Q: What chemical problem does this site on an archaeal glutaredoxin family protein pose for a nanobody?

A: It mixes greasy side chains and cysteines with hydroxyl groups and charges of both signs, across helices and loops. A binder has to cover the nonpolar parts without stranding the polar ones. The structures and binding effects discussed here are plausible predictions, not measurements.

Q: The target sequence is: MNVKAYTLSTCIYCMRFKQFMKAQGQEFEYVDVDLLAGDAREAVRRETESICSGCGYPIIVVGDMVIRGFDEPRLREVLGL

The starting nanobody is: QVQLQESGGGLVQPGGSLRLSCAASGRIPSYYQMSWFRQAPGKEREFVAVADGRSDDTFYADSVQGRFTVSRDDAKNTVYLQMNSLKPEDTAVYYCAILLFLPGGDFEDYWGQGTQVTVSA

The two are predicted to dock like this:
């Protein structure tokens, strides 16, 4: 199952999400939005607004589903863990 | 604009302790996080610890878990890093950072200038 997250490199909840995925041995992709600049950052900001309007971080996309923030119970359910 | 001022660095023997402070000034919104990073010569900057600005939530790098404690004083917009059982491997410039959460899912971050911690026999 494809997992992509939009994160901030200094955000506690994003760090907990990354730690959780590694501990479960789950592969995932992520983009630390705070480490992007210029057009790349603006493009990702537009993408995240389209996916989840006004949402804080992390924004976690599993297939067609969007999880707002690090909701461990929801993430376990979606990933069959 | 936010300014950060770190203090409390210095020279200490292995097994010793230091307490770092980071004072934030300027316009601070109600939702923020403050963190510590460190950078040793020739290495990449690495995460050390973070404290949430609205709750008692904290998170630590594995290498410092159980030895370092991050805390905050909301009245002073200050975060502290208590470093116990220091090792030569903890030698680095320690940087404070603040992450501001803004309306509409926006964010800003600011970094301090750093304070040197040297752990040497």
């Amino acid at each position: 199952m494809n997992v992509k997250a939009y994160t901030l490199s200094t955000c506690i909840y994003c760090m907990r999400f990354k730690q959780f995925m590694k501990a479960q041995g789950q592969e995932f992709e992520y983009v630390d939005v705070d480490l992007l600049a210029g057009d790349a950052r603006e493009a990702v900001r537009r993408e995240t607004e389209s996916i989840c309007s006004g949402c804080g971080y992390p924004i976690i996309v599993v297939g067609d589903m969007v999880i707002r923030g690090f909701d461990e119970p929801r993430l376990r359910e979606v990933l069959g863990l | 604009q936010v300014q950060l001022q770190e203090s409390g660095g210095g020279l200490v023997q292995p097994g010793g302790s230091l307490r770092l402070s980071c004072a934030a000034s300027g316009r601070i919104p109600s939702y923020y996080q403050m963190s510590w990073f460190r950078q040793a010569p020739g290495k990449e900057r690495e995460f050390v610890a973070v404290a949430d600005g609205r709750s008692d939530d904290t998170f630590y790098a594995d290498s410092v878990q159980g030895r370092f404690t991050v805390s905050r004083d909301d009245a002073k917009n200050t975060v502290y890093l208590q470093m116990n059982s220091l090792k030569p491997e903890d030698t680095a410039v320690y940087y404070c950072a603040i992450l501001l959460f803004l309306p509409g899912g926006d964010f800003e971050d600011y970094w301090g200038q750093g304070t040197q911690v040297t752990v040497s026999a």

How are residues identified?

A: Numbering is sequential along each chain, with no antibody scheme. Residues belong to the binder unless marked as the target's.

Q: Do Q33S in CDR1 and D109T in CDR3 help or hurt?

A: Neither, by prediction, so the starting design remains the baseline. Q33 packs on target I12 and hydrogen-bonds to its backbone; the shorter serine bonds to the backbone of target T10 instead. T109 removes a negative charge near target D34 but makes little contact. Gains and losses may cancel.

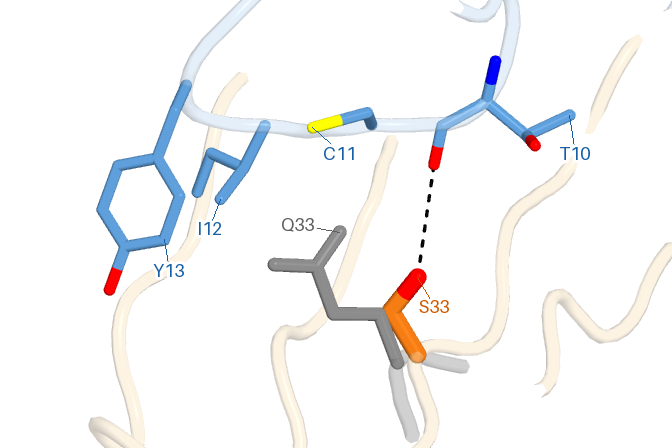
Q33S beside target T10, C11, I12 and Y13, with the old side chain gray, the new one orange and target residues blue. Each close-up shows one of several predicted models, with close polar atoms joined by dashes; the text goes by what most predictions agree on, which may be fewer bonds.

Q: Is binding preserved with L99Q and F107T, both in CDR3?

A: Yes, predicted binding is essentially preserved, and the baseline stands. L99 lies against target L8 and C11, whereas glutamine hydrogen-bonds to target T10. F107 covers target L8, V33, D34, R41 and Y57, whereas threonine only grazes the first. New hydrogen bonds, including Q33 to target T10 and D57 to target Y13, may offset the lost packing.

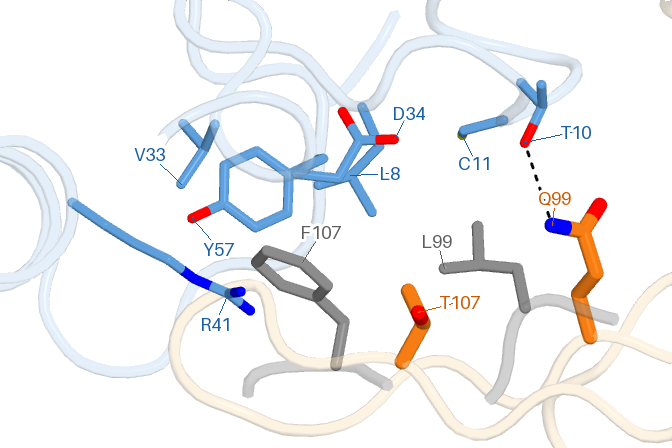
F107T and L99Q with target L8, T10, C11, V33, D34, R41 and Y57.

Q: For D57W in CDR2 with L99H, which way does binding change?

A: Sharply downward in the prediction, and the mutant is dropped. No reliable bound pose emerges. Tryptophan cannot reproduce D57's salt bridge to target R16, and histidine puts a polar ring where leucine meets target L8 and C11. Either could contribute.

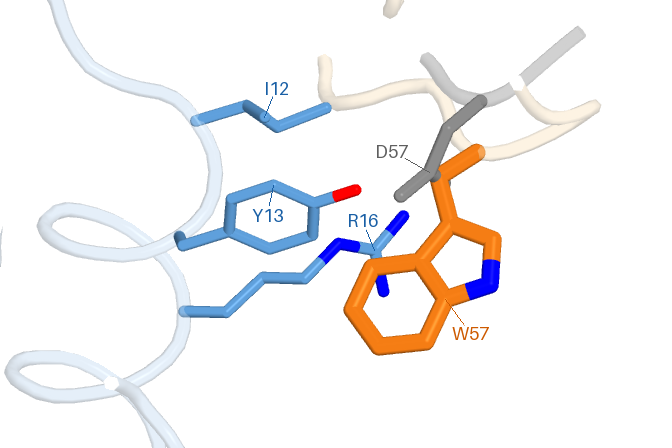
D57W near target I12, Y13 and R16.

Q: Is D57W alone likely to make the binder stickier?

A: No, it is predicted to be less sticky and is not kept. Tryptophan rests against target Y13 and R16, giving up the salt bridge and the packing on target I12. Charge pairing seems worth more here than a large ring. The milder loss suggests that L99H added to the previous mutant's trouble.

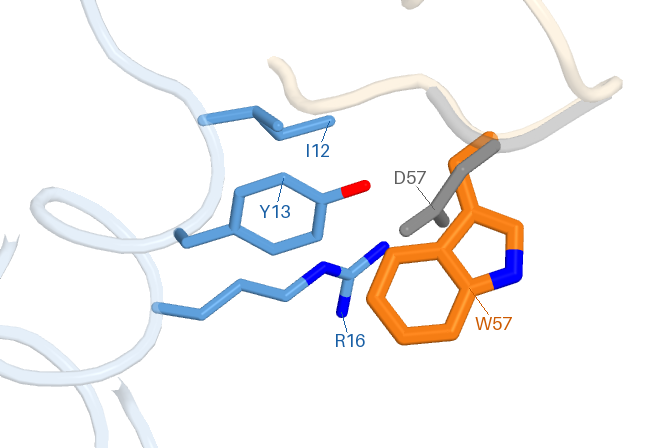
The single substitution D57W with target I12, Y13 and R16.

Q: In what direction, if any, would Y31L in CDR1 and F101V in CDR3 move binding?

A: Downward, as modelled, so neither stays. Y31 brushes target Y13 and F101 packs on target C11; neither replacement keeps a steady contact. Yet the first mutant also lost the F101 contact with no net cost, so the explanation is incomplete.

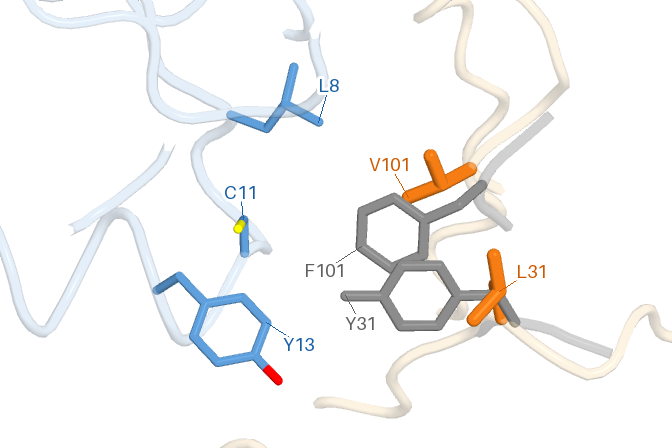
F101V and Y31L with target L8, C11 and Y13.

Q: Does P29S in CDR1 reduce binding?

A: No, predicted binding holds, and the baseline is unchanged. Neither proline nor serine has a lasting contact with the target.

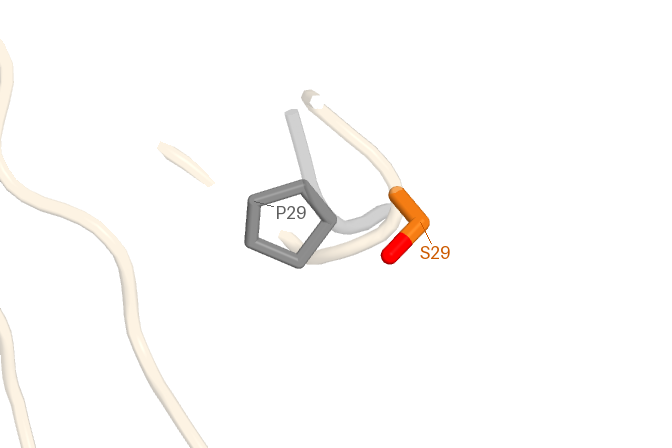
P29S, with no target residue close enough to draw.

Q: Do Y31G and V50I help or hurt?

A: They are predicted to help, and this becomes the baseline. Glycine gives up a faint contact with target Y13. In CDR2, V50 reaches only target I12, while isoleucine, one carbon larger, also reaches target C11 and M15. Fuller nonpolar packing is a plausible cause, though the two substitutions are not separated.

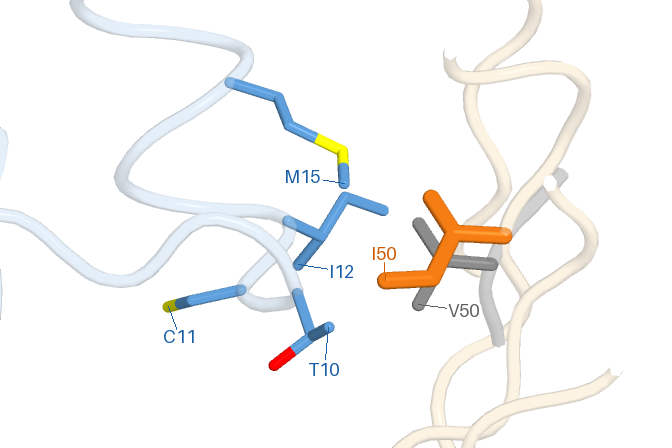
V50I against target T10, C11, I12 and M15.

Q: Is binding preserved with D52G and D57S in CDR2?

A: No, it is greatly reduced in the prediction, and both are discarded. D52 only skims target Y13 in this baseline, and glycine skims target I12. S57 loses the salt bridge to target R16 and most contact with target I12, while I50 slips off target C11. This again points to D57's charge, although glycine may also loosen the loop.

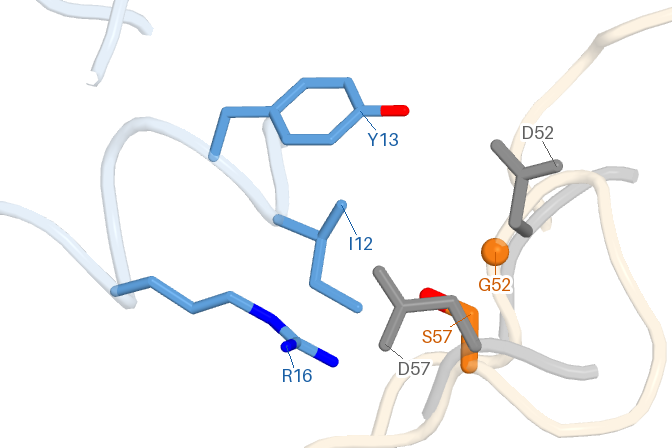
D57S and D52G near target I12, Y13 and R16.

Q: Which way does binding go with F59Y in CDR2 and F107P?

A: Steeply downward, by prediction, with no dependable pose, so the baseline stays. F59 lies across target I12, M15, R16 and Q19, where an added hydroxyl might not fit. Proline removes F107's broad ring contact and constrains the CDR3 backbone. The blame cannot be divided.

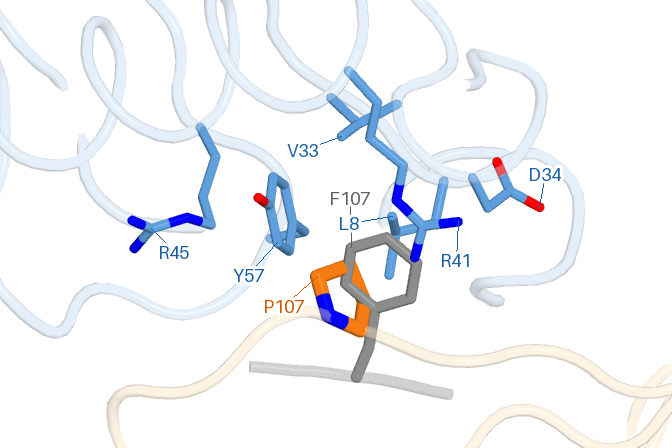
F107P with target L8, V33, D34, R41, R45 and Y57.

Q: Is D109N likely to make the binder stickier?

A: Yes, it is predicted to be stickier and becomes the baseline. D109 hydrogen-bonds to target T10 but sits near the like charge of target D34. Asparagine, similar in size and neutral, bonds to both and packs on target T10. A likely repulsion becomes a hydrogen bond, and this substitution acts alone.

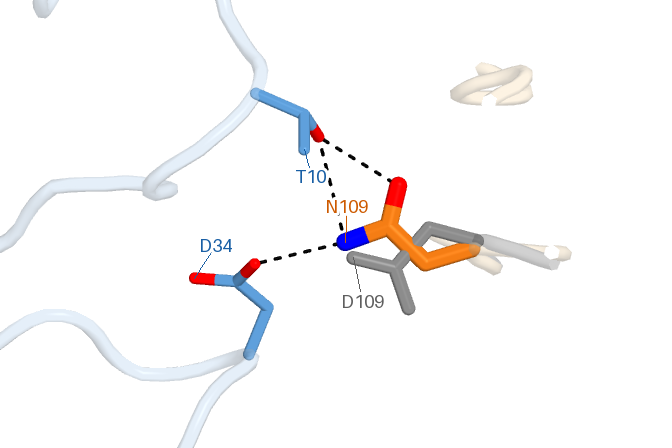
D109N beside target T10 and D34.

Q: Where would I50Y and F107N move binding?

A: Far downward, as computed, and neither is retained. No convincing pose is found. Tyrosine may be too bulky for I50's place against target C11, I12 and M15, while the small, polar asparagine is unlikely to cover F107's patch.

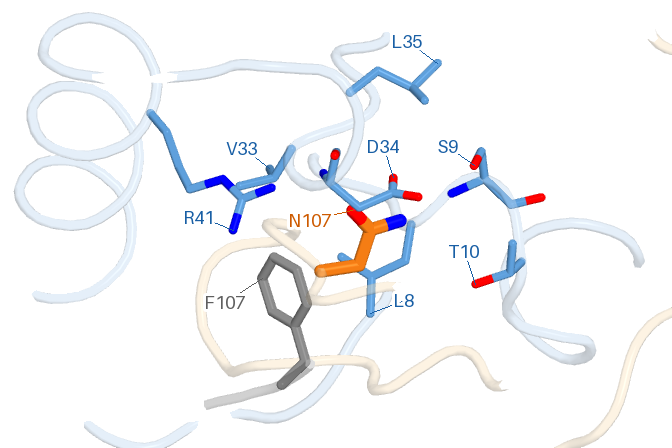
F107N, laid onto the baseline pose, with target L8, S9, T10, V33, D34, L35 and R41.

Q: Do I50H and G104T reduce binding?

A: Yes, severely in the prediction, so the baseline remains. The pose is again uncertain. Histidine brings a polar ring to I50's nonpolar patch. G104 in CDR3 only grazes target E49 and G54, but threonine could restrict the loop's shape.

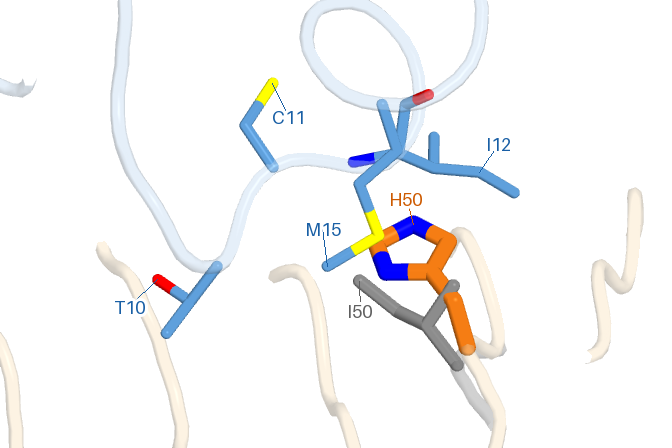
I50H, laid onto the baseline pose, with target T10, C11, I12 and M15.

Q: Does L102V in CDR3 help or hurt?

A: It is predicted to hurt and is left out. Neither side chain holds a contact with the target, and D106 even gains packing on target R45. The contacts do not explain the loss.

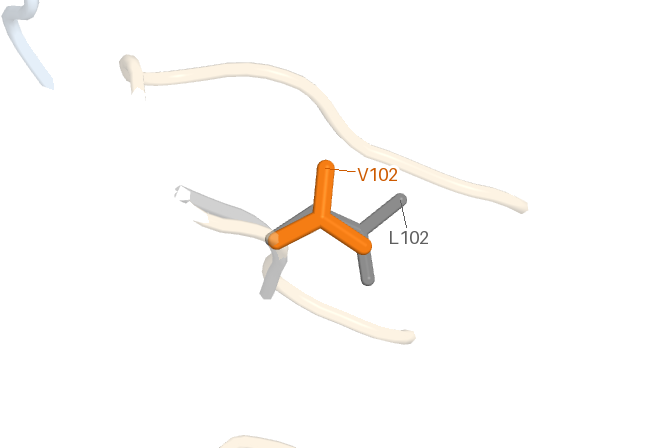
L102V, with no target residue within drawing range.

Q: Is binding preserved with D57T and F107I?

A: No, predicted binding falls a long way, and both are dropped. No trustworthy pose remains. Threonine lacks the charge to pair with target R16, and isoleucine, though greasy, lacks the flat face that F107 spreads from target L8 to Y57.

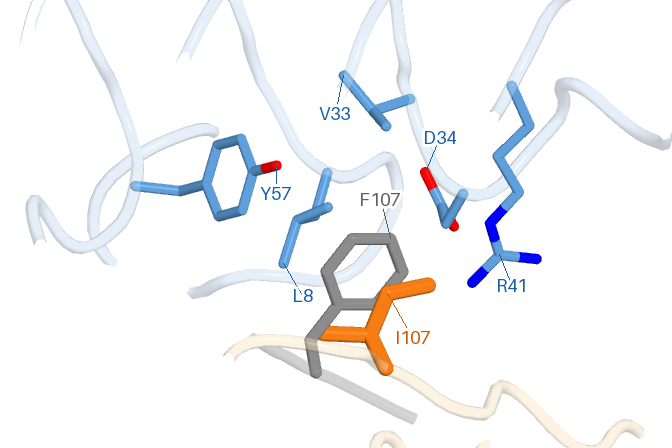
F107I, from the mutant with D57T, near target L8, V33, D34, R41 and Y57.

Q: Which way does binding change when F107I is paired with Q33D?

A: Strongly downward in the model, with no settled pose, so the baseline stands. Aspartate is shorter than Q33 and cannot donate a hydrogen bond to the backbone of target I12. F107I is suspect in both pairs, but it never appears alone.

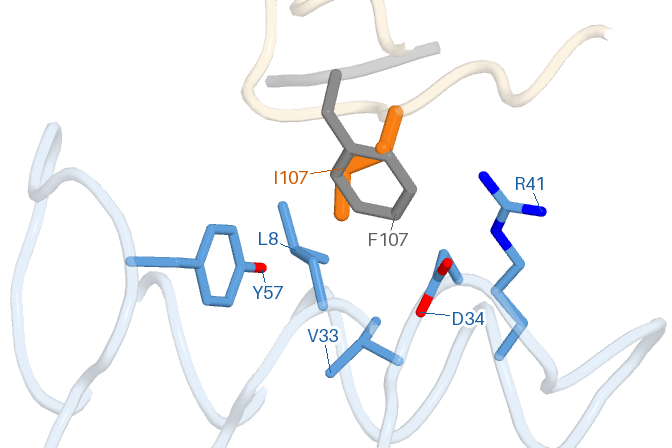
F107I, from the mutant with Q33D, near target L8, V33, D34, R41 and Y57.

Q: Are T58D in CDR2 and L99F likely to make the binder stickier?

A: No, it is predicted to be much less sticky, and neither is kept. T58's backbone hydrogen bond to target R16 disappears, although D57 makes one instead. F99 adds target T10 to leucine's contacts, but I50 loses target C11 and M15, and D57 loses target I12. The larger ring may push the surfaces apart.

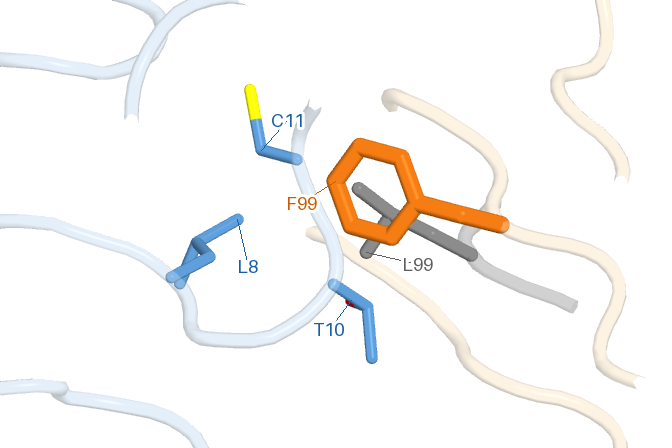
L99F against target L8, T10 and C11.

Q: In what direction would R54S in CDR2 and N109T move binding?

A: Upward, by prediction, making this the baseline. Neither R54 nor S54 contacts the target steadily. T109 keeps the packing on target T10 and stays neutral, but loses asparagine's hydrogen bonds to target T10 and D34. The contacts leave this gain unexplained.

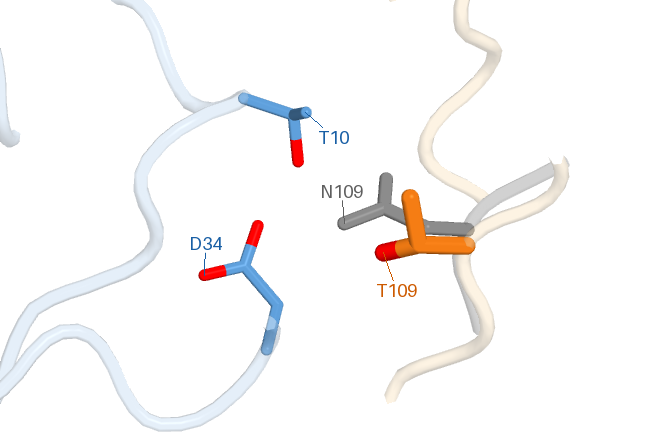
N109T beside target T10 and D34.

Q: Do P29S and Y32N, both in CDR1, reduce binding?

A: No, they increase predicted binding and are carried forward. Neither position has a steady target contact before or after, but T109 gains a hydrogen bond to target T10, so the effect may be indirect. P29S alone was neutral, which hints at Y32N, though that was on an earlier baseline.

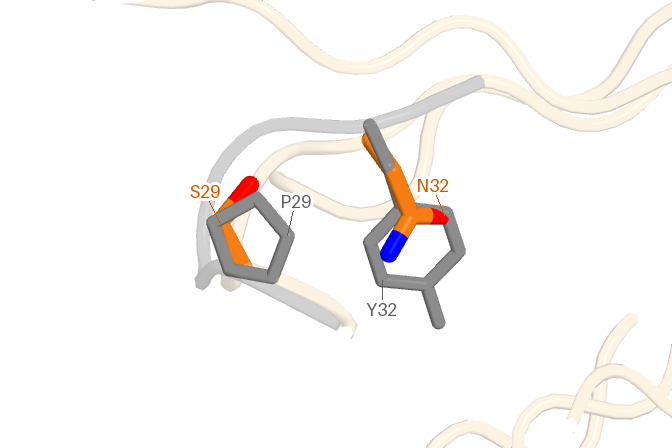
P29S and Y32N, with no target residue near enough to draw.

Q: Do T58V and G105F help or hurt?

A: They are predicted to hurt, and the baseline is kept. V58 preserves the backbone hydrogen bond to target R16. G105 in CDR3 skims the target loop from G54 to Y57, while phenylalanine packs on target G54 and C55. The added contact does not account for a loss; the cost may lie in giving up glycine's flexibility or threonine's hydroxyl.

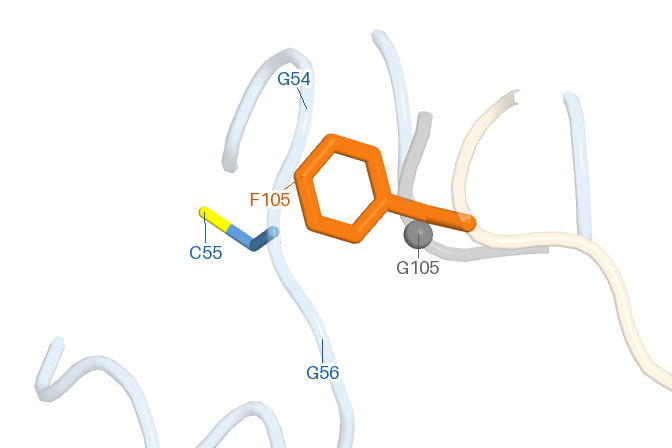
G105F beside target G54, C55 and G56.

Q: Which design is best overall?

A: The one carrying P29S, Y31G, Y32N, V50I, R54S and D109T. It has a confidently modelled interface and is predicted to bind far better than the start.

Its sequence is: QVQLQESGGGLVQPGGSLRLSCAASGRISSGNQMSWFRQAPGKEREFVAIADGSSDDTFYADSVQGRFTVSRDDAKNTVYLQMNSLKPEDTAVYYCAILLFLPGGDFETYWGQGTQVTVSA

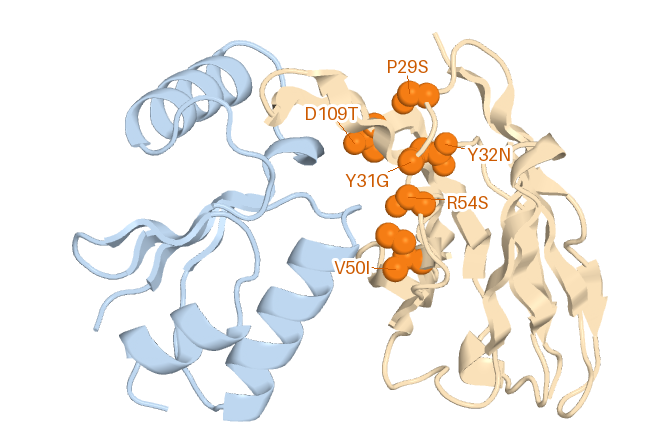
The final complex, with the target pale blue, the binder pale orange and side chains that differ from the start as orange spheres.

Q: What does this target want from a binder?

A: The predictions favor close nonpolar packing around target C11, I12 and M15, shared among I50, F59, framework F47 and L99. Q33 bonds to the backbone of target I12, while framework F37 and W111 cover target T10. F107 spans the patch around target L8, V33 and Y57. Its ring looks worth keeping, although it was never changed alone and one mutant tolerated threonine.

They also favor matched charges: aspartate at 57 for target R16, and neutral asparagine or threonine at 109, near target D34. D106 pairs with target R45, but no mutant tests it.

They disfavor removing D57's charge and, less certainly because those substitutions came in pairs, placing rings at 50 or 99 or replacing the glycines at 104 and 105. Even a position with no steady contact, such as L102, is not automatically safe to change.